The target is Copper(I)-binding protein from Nocardiopsaceae.

Target sequence: MRAVTRMAAAAAAGLVGVLAGCGEEQPDITVTDASVRVPANPDVTAGYLTVRNTGGTDDTLTGVTSDAADEVQMHDTRQSDGNTEMVRQEEVAVGAEETVAFETGGLHLMLMEPGELEAGETVRLSLEFSRSGTVPTEAEVVDPTDPDSGN

Starting minibinder sequence: SIKERFEEAFKKARKFLFDKLKEAGFSKDIIHLMLTILLYIKIKLEKIDPNNPNYRKKIEETAENIIKKLPPELAKILREAMKVFIYYMFYAN

In silico complex, binder last:
Amino acid sequence: MRAVTRMAAAAAAGLVGVLAGCGEEQPDITVTDASVRVPANPDVTAGYLTVRNTGGTDDTLTGVTSDAADEVQMHDTRQSDGNTEMVRQEEVAVGAEETVAFETGGLHLMLMEPGELEAGETVRLSLEFSRSGTVPTEAEVVDPTDPDSGN
Amino acid sequence: SIKERFEEAFKKARKFLFDKLKEAGFSKDIIHLMLTILLYIKIKLEKIDPNNPNYRKKIEETAENIIKKLPPELAKILREAMKVFIYYMFYAN
Repeated sequence: MRAVTRMAAAAAAGLVGVLAGCGEEQPDITVTDASVRVPANPDVTAGYLTVRNTGGTDDTLTGVTSDAADEVQMHDTRQSDGNTEMVRQEEVAVGAEETVAFETGGLHLMLMEPGELEAGETVRLSLEFSRSGTVPTEAEVVDPTDPDSGN
Repeated sequence: SIKERFEEAFKKARKFLFDKLKEAGFSKDIIHLMLTILLYIKIKLEKIDPNNPNYRKKIEETAENIIKKLPPELAKILREAMKVFIYYMFYAN
């Protein structure tokens, strides 16, 4: 059995050579500056983060999950006829060499049923990408009344 | 249509909420969080059958169950926004 595995590994080594040539065109996802607001009520709160793709291939953020929430949705904030509205995003493109920021006044996360969270706690978010798979990040819970709370 | 009326009424309520929070001097962060809460209310209201004979009462109860959990000052402003929604949904032309 181990010899058969080594023969398969040898064939995989040849394929790795081909994939190594294609590897320069893969996404390379980094997630930074993740935060979640202390919920003003236990039914819903907002979250923010930055996604950077330093790779040579586009990727797509297709969803976010967290053990701290029943559901996470992605929304974009848009101006329409002097009105600020939020529009559900099923997917968010993160192009090659692109940085996408989730920030107040723009893209954001909606965490449903987060319960009670305290400032200084950490919430784990799992970002699902079509090519990169699951990318975890740790989000700091920040008090939105604190002027140093960020964006 | 009922859907179009709902969307327009919600647009009015959202603008009212934004303007009132800004006038009251709340931070951009708090304003964005409150708009997120209003969106959560919208999502819950969209699940109510508009043919229910108690449709308005169901709207009011659903919204209040969410609003009442907020700090009092924010709850008051969001209640006012929901009154704007009710007016445009049920009473405006």

Every structure and binding outcome here comes from computation rather than experiment.

In the starting design, our first template, binder Arg14 forms a salt bridge with target Glu85, while binder His32 hydrogen-bonds to target Tyr48, Thr77 and the Gly105 backbone. What do R14E and H32E do to predicted binding?

Result: Little, so the template stays. Glu14 loses the bridge, but Glu32 keeps those hydrogen bonds, suggesting that glutamate can stand in for this histidine.

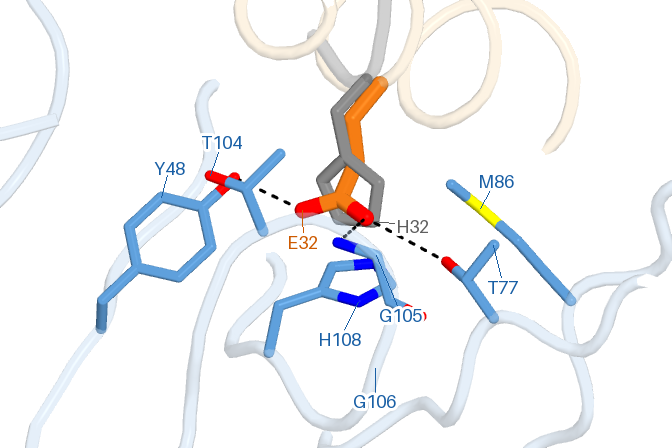
H32E beside target Tyr48, Thr77 and Gly105, with the old side chain gray, the new one orange and target residues blue. In every panel, a dashed line is a polar contact in that particular model; only those that persist from model to model count as bonds in the text.

Binder Arg14 also lies against target Thr84, and binder His32 against target Thr104 and His108. Is there any predicted binding penalty from R14K and H32T?

Result: Yes, a large one. Lys14 retains only a hydrogen bond to the target's Thr84 backbone. Thr32 hardly reaches its neighbors, probably because it is too short.

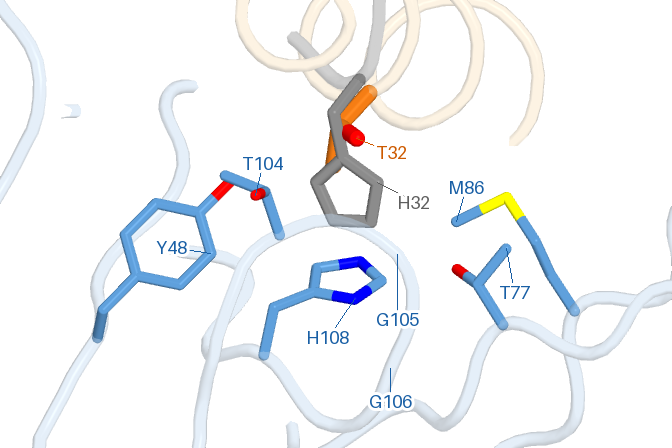
H32T beside target Tyr48, Thr104 and His108.

Binder Lys12 has no lasting contact with the target, whereas binder Leu39 rests on target His75, Met86 and Met110. Are K12E and L39F bad news for binding?

Result: Yes, predicted binding suffers greatly. Phe39 keeps the same partners, but binder Leu35 and Ile43 lose their contacts with the methionines. The ring may crowd this patch, though a charge effect from K12E cannot be excluded.

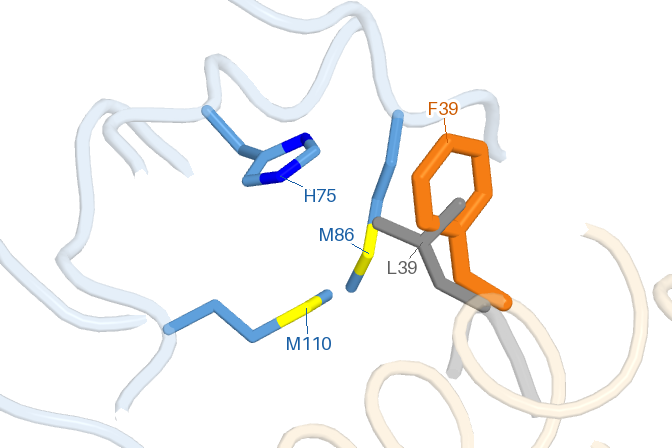
L39F beside target His75, Met86 and Met110.

Binder Tyr40 covers target Val44, Met110 and Met112 and hydrogen-bonds to Glu113. Binder Lys69 forms a salt bridge with target Asp43. How would you sum up the predicted effect of Y40M and K69Y?

Result: A steep decline. No reliable bound arrangement emerges, so there are no new contacts to read. Removing the tyrosine, the positive charge or both may be responsible.

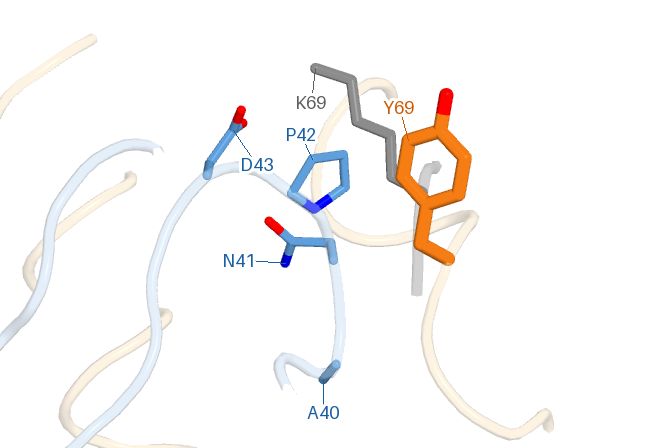
K69Y with target Asn41, Pro42 and Asp43.

Binder Arg14 pairs with target Glu85, and binder Lys28 leans on target Thr104. Do R14Q and K28L carry a predicted binding cost?

Result: Essentially none, and no bonus either. Gln14 and Leu28 only graze the target, which suggests that neither original side chain is essential.

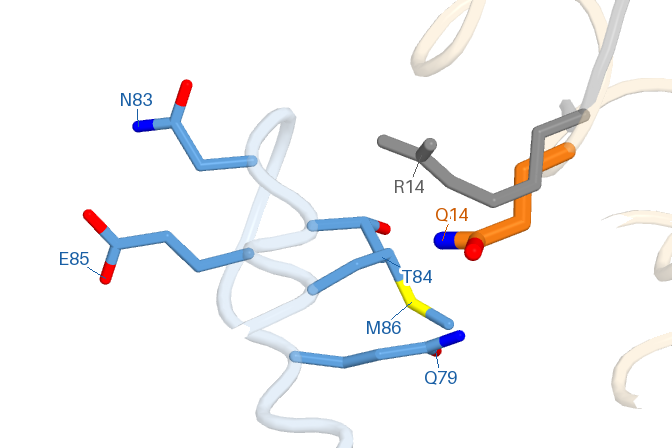
R14Q beside target Thr84, Glu85 and Met86.

Early in the binder's second helix, Lys28 and His32 both touch target Thr104. Do K28D and H32E spell trouble for binding?

Result: No, predicted binding rises, and this design becomes the template. Glu32 preserves hydrogen bonds to target Tyr48, Thr77 and Gly105. Asp28 makes little contact, but binder Asp29 gains a hydrogen bond to target Thr104. That bond also appears in the neutral R14E and H32E design, so it cannot by itself explain the gain.

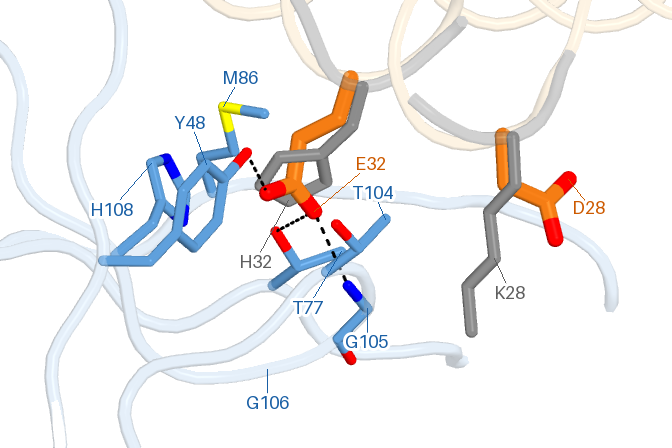
H32E and K28D beside target Tyr48, Thr77 and Thr104.

Midway along that helix, binder Leu35 and Leu39 share target Met86. Which word describes predicted binding after L35F and L39K?

Result: Decline. Phe35 adds contact with target Thr84, and Lys39 hydrogen-bonds to the target's Met86 backbone. The cost of placing a charge between methionines may outweigh these additions.

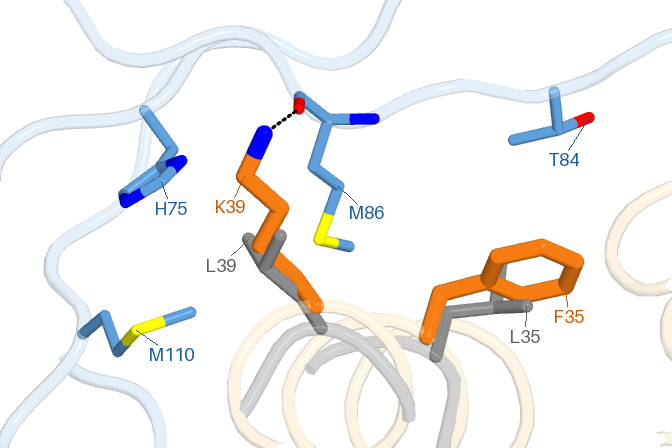
L39K and L35F beside target His75, Thr84, Met86 and Met110.

Binder Leu33 sits against target Thr45, and binder Leu35 against target Met86. Should we expect a binding penalty from L33M and L35V?

Result: Yes, a heavy one is predicted. Val35 still reaches Met86, but Met33 shifts to target Arg37 and Ala40, and binder Ile30 loses touch with target Pro144. The altered shapes may change how the helix seats.

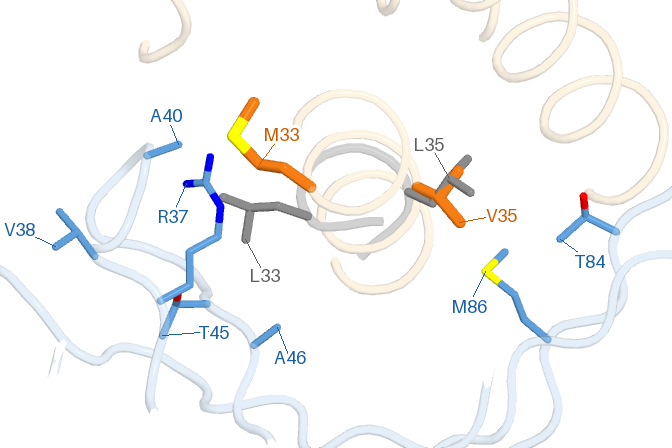
L33M and L35V beside target Arg37, Ala40, Thr45 and Met86.

Binder Asp28 just brushes target Thr104, while Leu70, in a binder loop, lies against target Ala40 and Asn41. Are D28F and L70M bad for binding?

Result: Yes, predicted binding weakens. Phe28 settles against target Thr104 and Gly105, and Met70 keeps the leucine's partners. Binder Glu32 no longer nestles against target Tyr48, hinting that the new ring disturbs its neighbor.

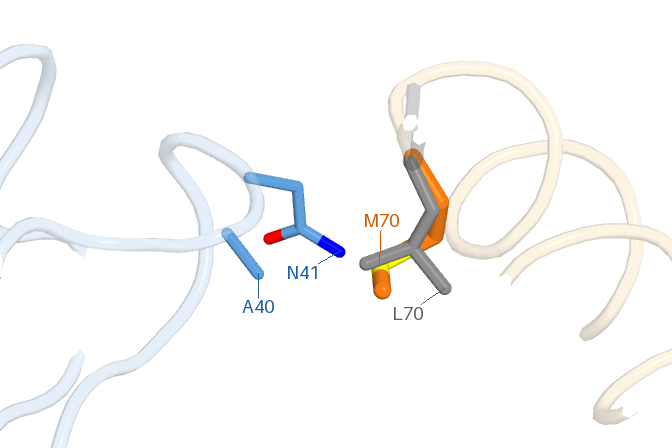
L70M beside target Ala40 and Asn41.

Binder Asp29 forms a salt bridge with target Arg37, while binder Glu32 hydrogen-bonds to target Tyr48, Thr77 and Gly105. In brief, what is predicted for binding with D29A and E32Q?

Result: A sharp fall. Ala29 cannot form the bridge, and Gln32 merely rests on target Thr104. Losing this polar network is the likely cause, though the two mutations cannot be judged separately.

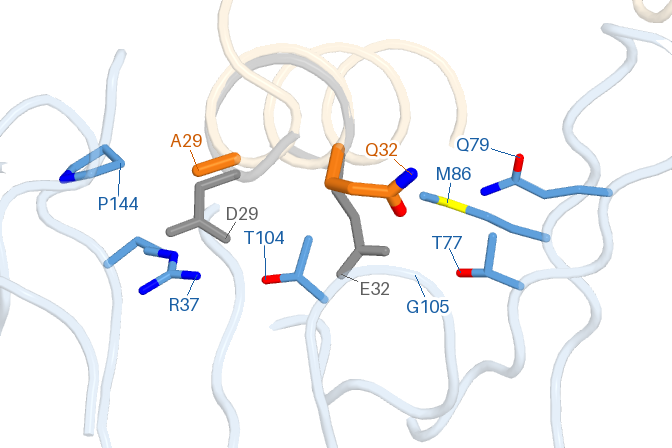
E32Q and D29A beside target Arg37, Thr77, Thr104 and Gly105.

Binder Ile66, in the third helix, makes a backbone hydrogen bond to target Asn41, and binder Pro71 skims target Ala40 from the following loop. Is there a binding price to pay for I66K and P71R?

Result: Yes, the predicted price is high. Lys66 keeps the backbone bond, Arg71 scarcely meets target Thr145, and binder Leu70 loses contact with target Asn41. These small changes do not explain so large a drop.

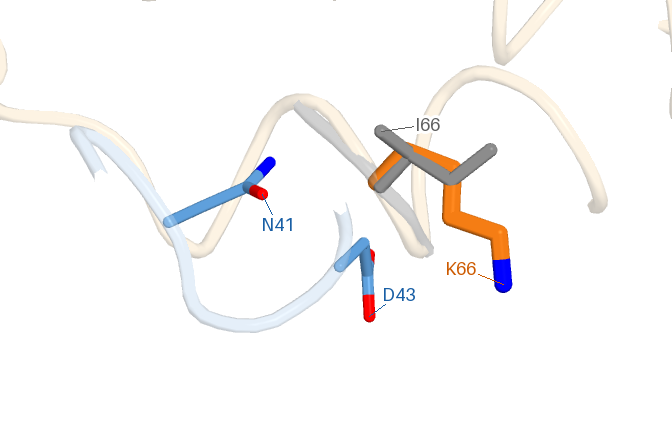
I66K beside target Asn41 and Asp43.

Binder Leu39 sits among target His75, Met86 and Met110, and binder Lys69 lies along target Asn41 and Pro42 while pairing with Asp43. Frankly, do L39Y and K69R hurt binding?

Result: Yes, modelled binding suffers. Arg69 keeps the salt bridge but loses target Asn41, and Tyr39 loses target Met86. The larger side chains may fit these surfaces less closely.

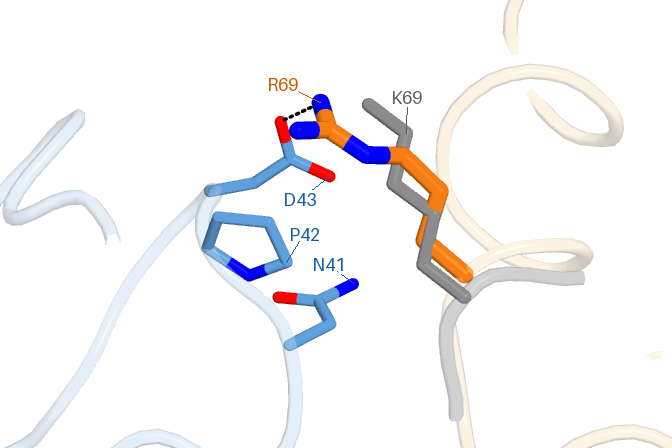
K69R beside target Asn41, Pro42 and Asp43.

Consider binder Leu35 and Leu39 again, both touching target Met86. What is the short verdict on predicted binding with L35W and L39F?

Result: Much weaker. Phe39 retains target His75, Met86 and Met110, but Trp35 makes only glancing contacts despite its size. This patch seems to suit leucines better than bulky rings.

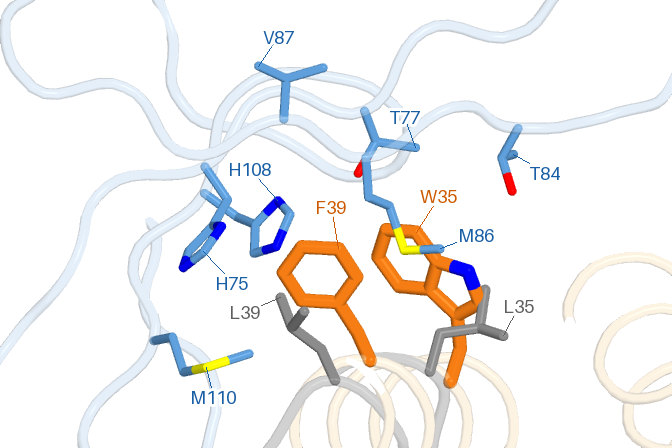
L39F and L35W beside target His75, Thr84, Met86 and Met110.

Binder Phe18, in the first helix, rests on target Thr84, and binder Tyr40 spans target Val44, Met110 and Met112. Is any binding penalty expected from F18E and Y40K?

Result: Yes, a severe one. Glu18 hydrogen-bonds to target Thr84, and Lys40 forms a salt bridge with target Glu113. However, both Lys40 and binder Ile43 lose target Met110, so the new polar bonds probably cannot replace the tyrosine's broad nonpolar contact.

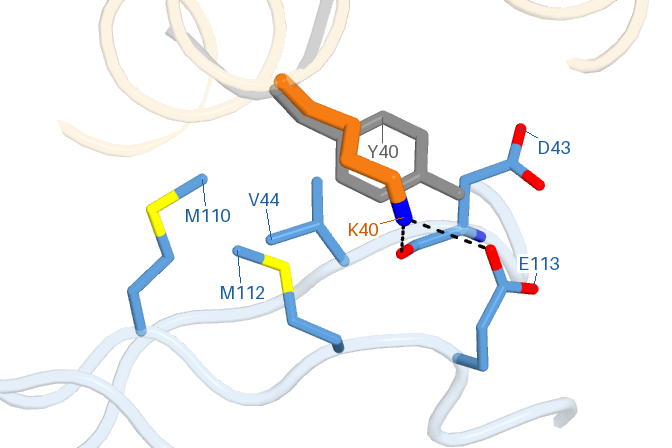
Y40K beside target Val44, Met110, Met112 and Glu113.

Binder Lys11 touches target Asn83, while binder Asp29 pairs with target Arg37 and hydrogen-bonds to Thr104. Are K11L and D29L bad news for binding?

Result: Yes, predicted binding drops steeply, and the binder has no dependable placement on the target. Both designs that remove Asp29 fare poorly, suggesting that its acidic group matters, although each carries a second mutation.

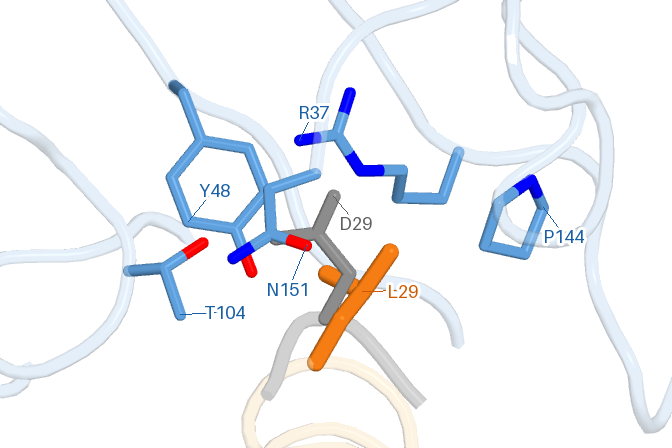
D29L with target Arg37, Thr104 and Pro144.

On the second helix, binder Ile30 meets target Pro144, and binder Ile37 meets target Val44. What is the predicted binding consequence of I30L and I37T?

Result: Improvement, and this design becomes the template. Leu30 and Thr37 keep the same partners, while binder Glu32 loses its hydrogen bond to target Thr77. The contacts do not account for the gain.

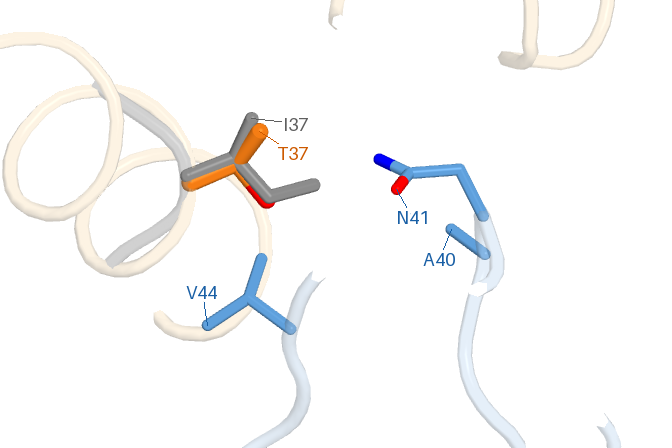
I37T beside target Ala40, Asn41 and Val44.

Binder Phe18 now only brushes target Thr84, and binder Thr36 touches target Met110. Do F18K and T36I cost any predicted binding?

Result: No, they bring a bonus, and both join the template. Lys18 hydrogen-bonds to target Thr84, while Ile36 reaches target Ala46, Met86 and His108 as well as Met110. Isoleucine probably fills this largely nonpolar patch better, though either mutation may contribute.

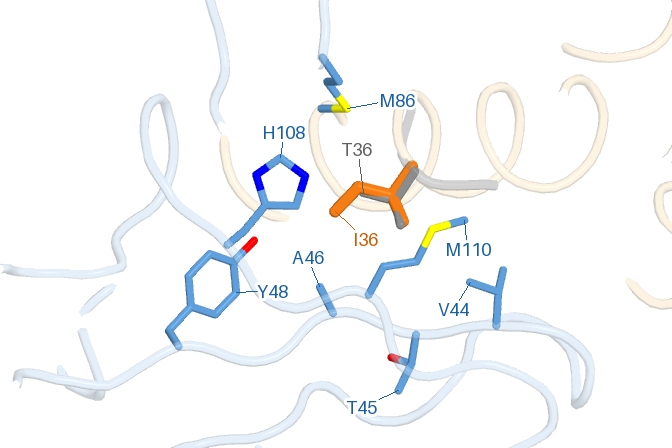
T36I beside target Ala46, Met86, His108 and Met110.

Binder Glu4 makes no persistent contact with the target, and binder Leu70 rests on target Ala40 and Asn41. Do E4K and L70S harm binding?

Result: No, predicted binding is about the same, so the template stays. Lys4 likewise finds no partner, and Ser70 hydrogen-bonds to target Asn41, which may offset the loss of the leucine's contacts.

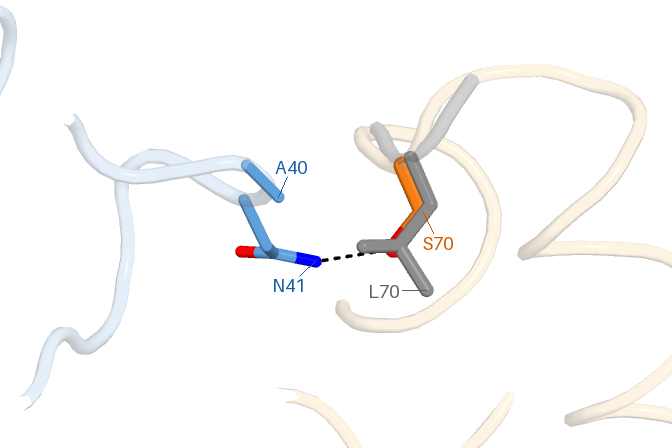
L70S beside target Ala40 and Asn41.

The best design overall carries F18K, K28D, I30L, H32E, T36I and I37T, and is predicted to bind far better than the starting design.

Final minibinder sequence: SIKERFEEAFKKARKFLKDKLKEAGFSDDLIELMLITLLYIKIKLEKIDPNNPNYRKKIEETAENIIKKLPPELAKILREAMKVFIYYMFYAN

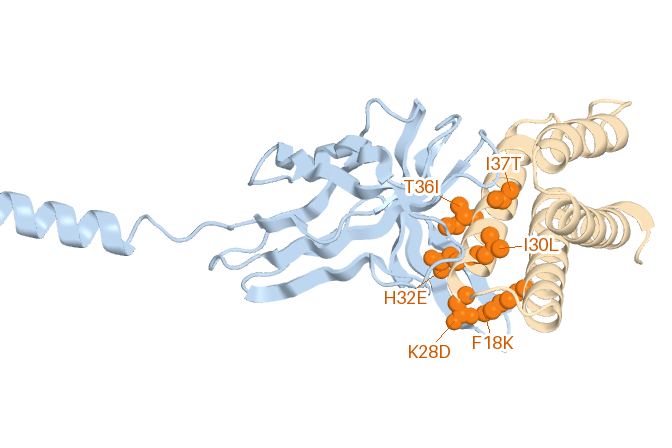
The whole final complex, with the target pale blue, the binder pale orange and the side chains that differ from the start as orange spheres.

What, then, does this target want from a binder? The predictions favor a helix that lays aliphatic side chains over target Met86 and Met110, here binder Leu35, Ile36, Leu39 and Ile43. Beside them, binder Tyr40 supplies a ring to cover target Val44, Met110 and Met112, along with a hydrogen bond to Glu113. Binder Leu30, Leu33 and Thr37 extend the contact to target Pro144, Thr45 and Val44, respectively.

Around that core, the predictions favor matched polar groups: binder Asp29 opposite target Arg37, a glutamate or histidine at binder position 32 that reaches target Tyr48 and Gly105, and binder Lys69 opposite target Asp43. Binder positions 14, 28 and 70 appear more tolerant, though not every design that alters them holds up.

Since the mutations come in pairs, lessons about single positions remain inferences. With that caution, the predictions argue against aromatic rings at binder positions 35 and 39, lysine at 39 or 40, a short side chain at 32, and giving up Asp29 or Tyr40.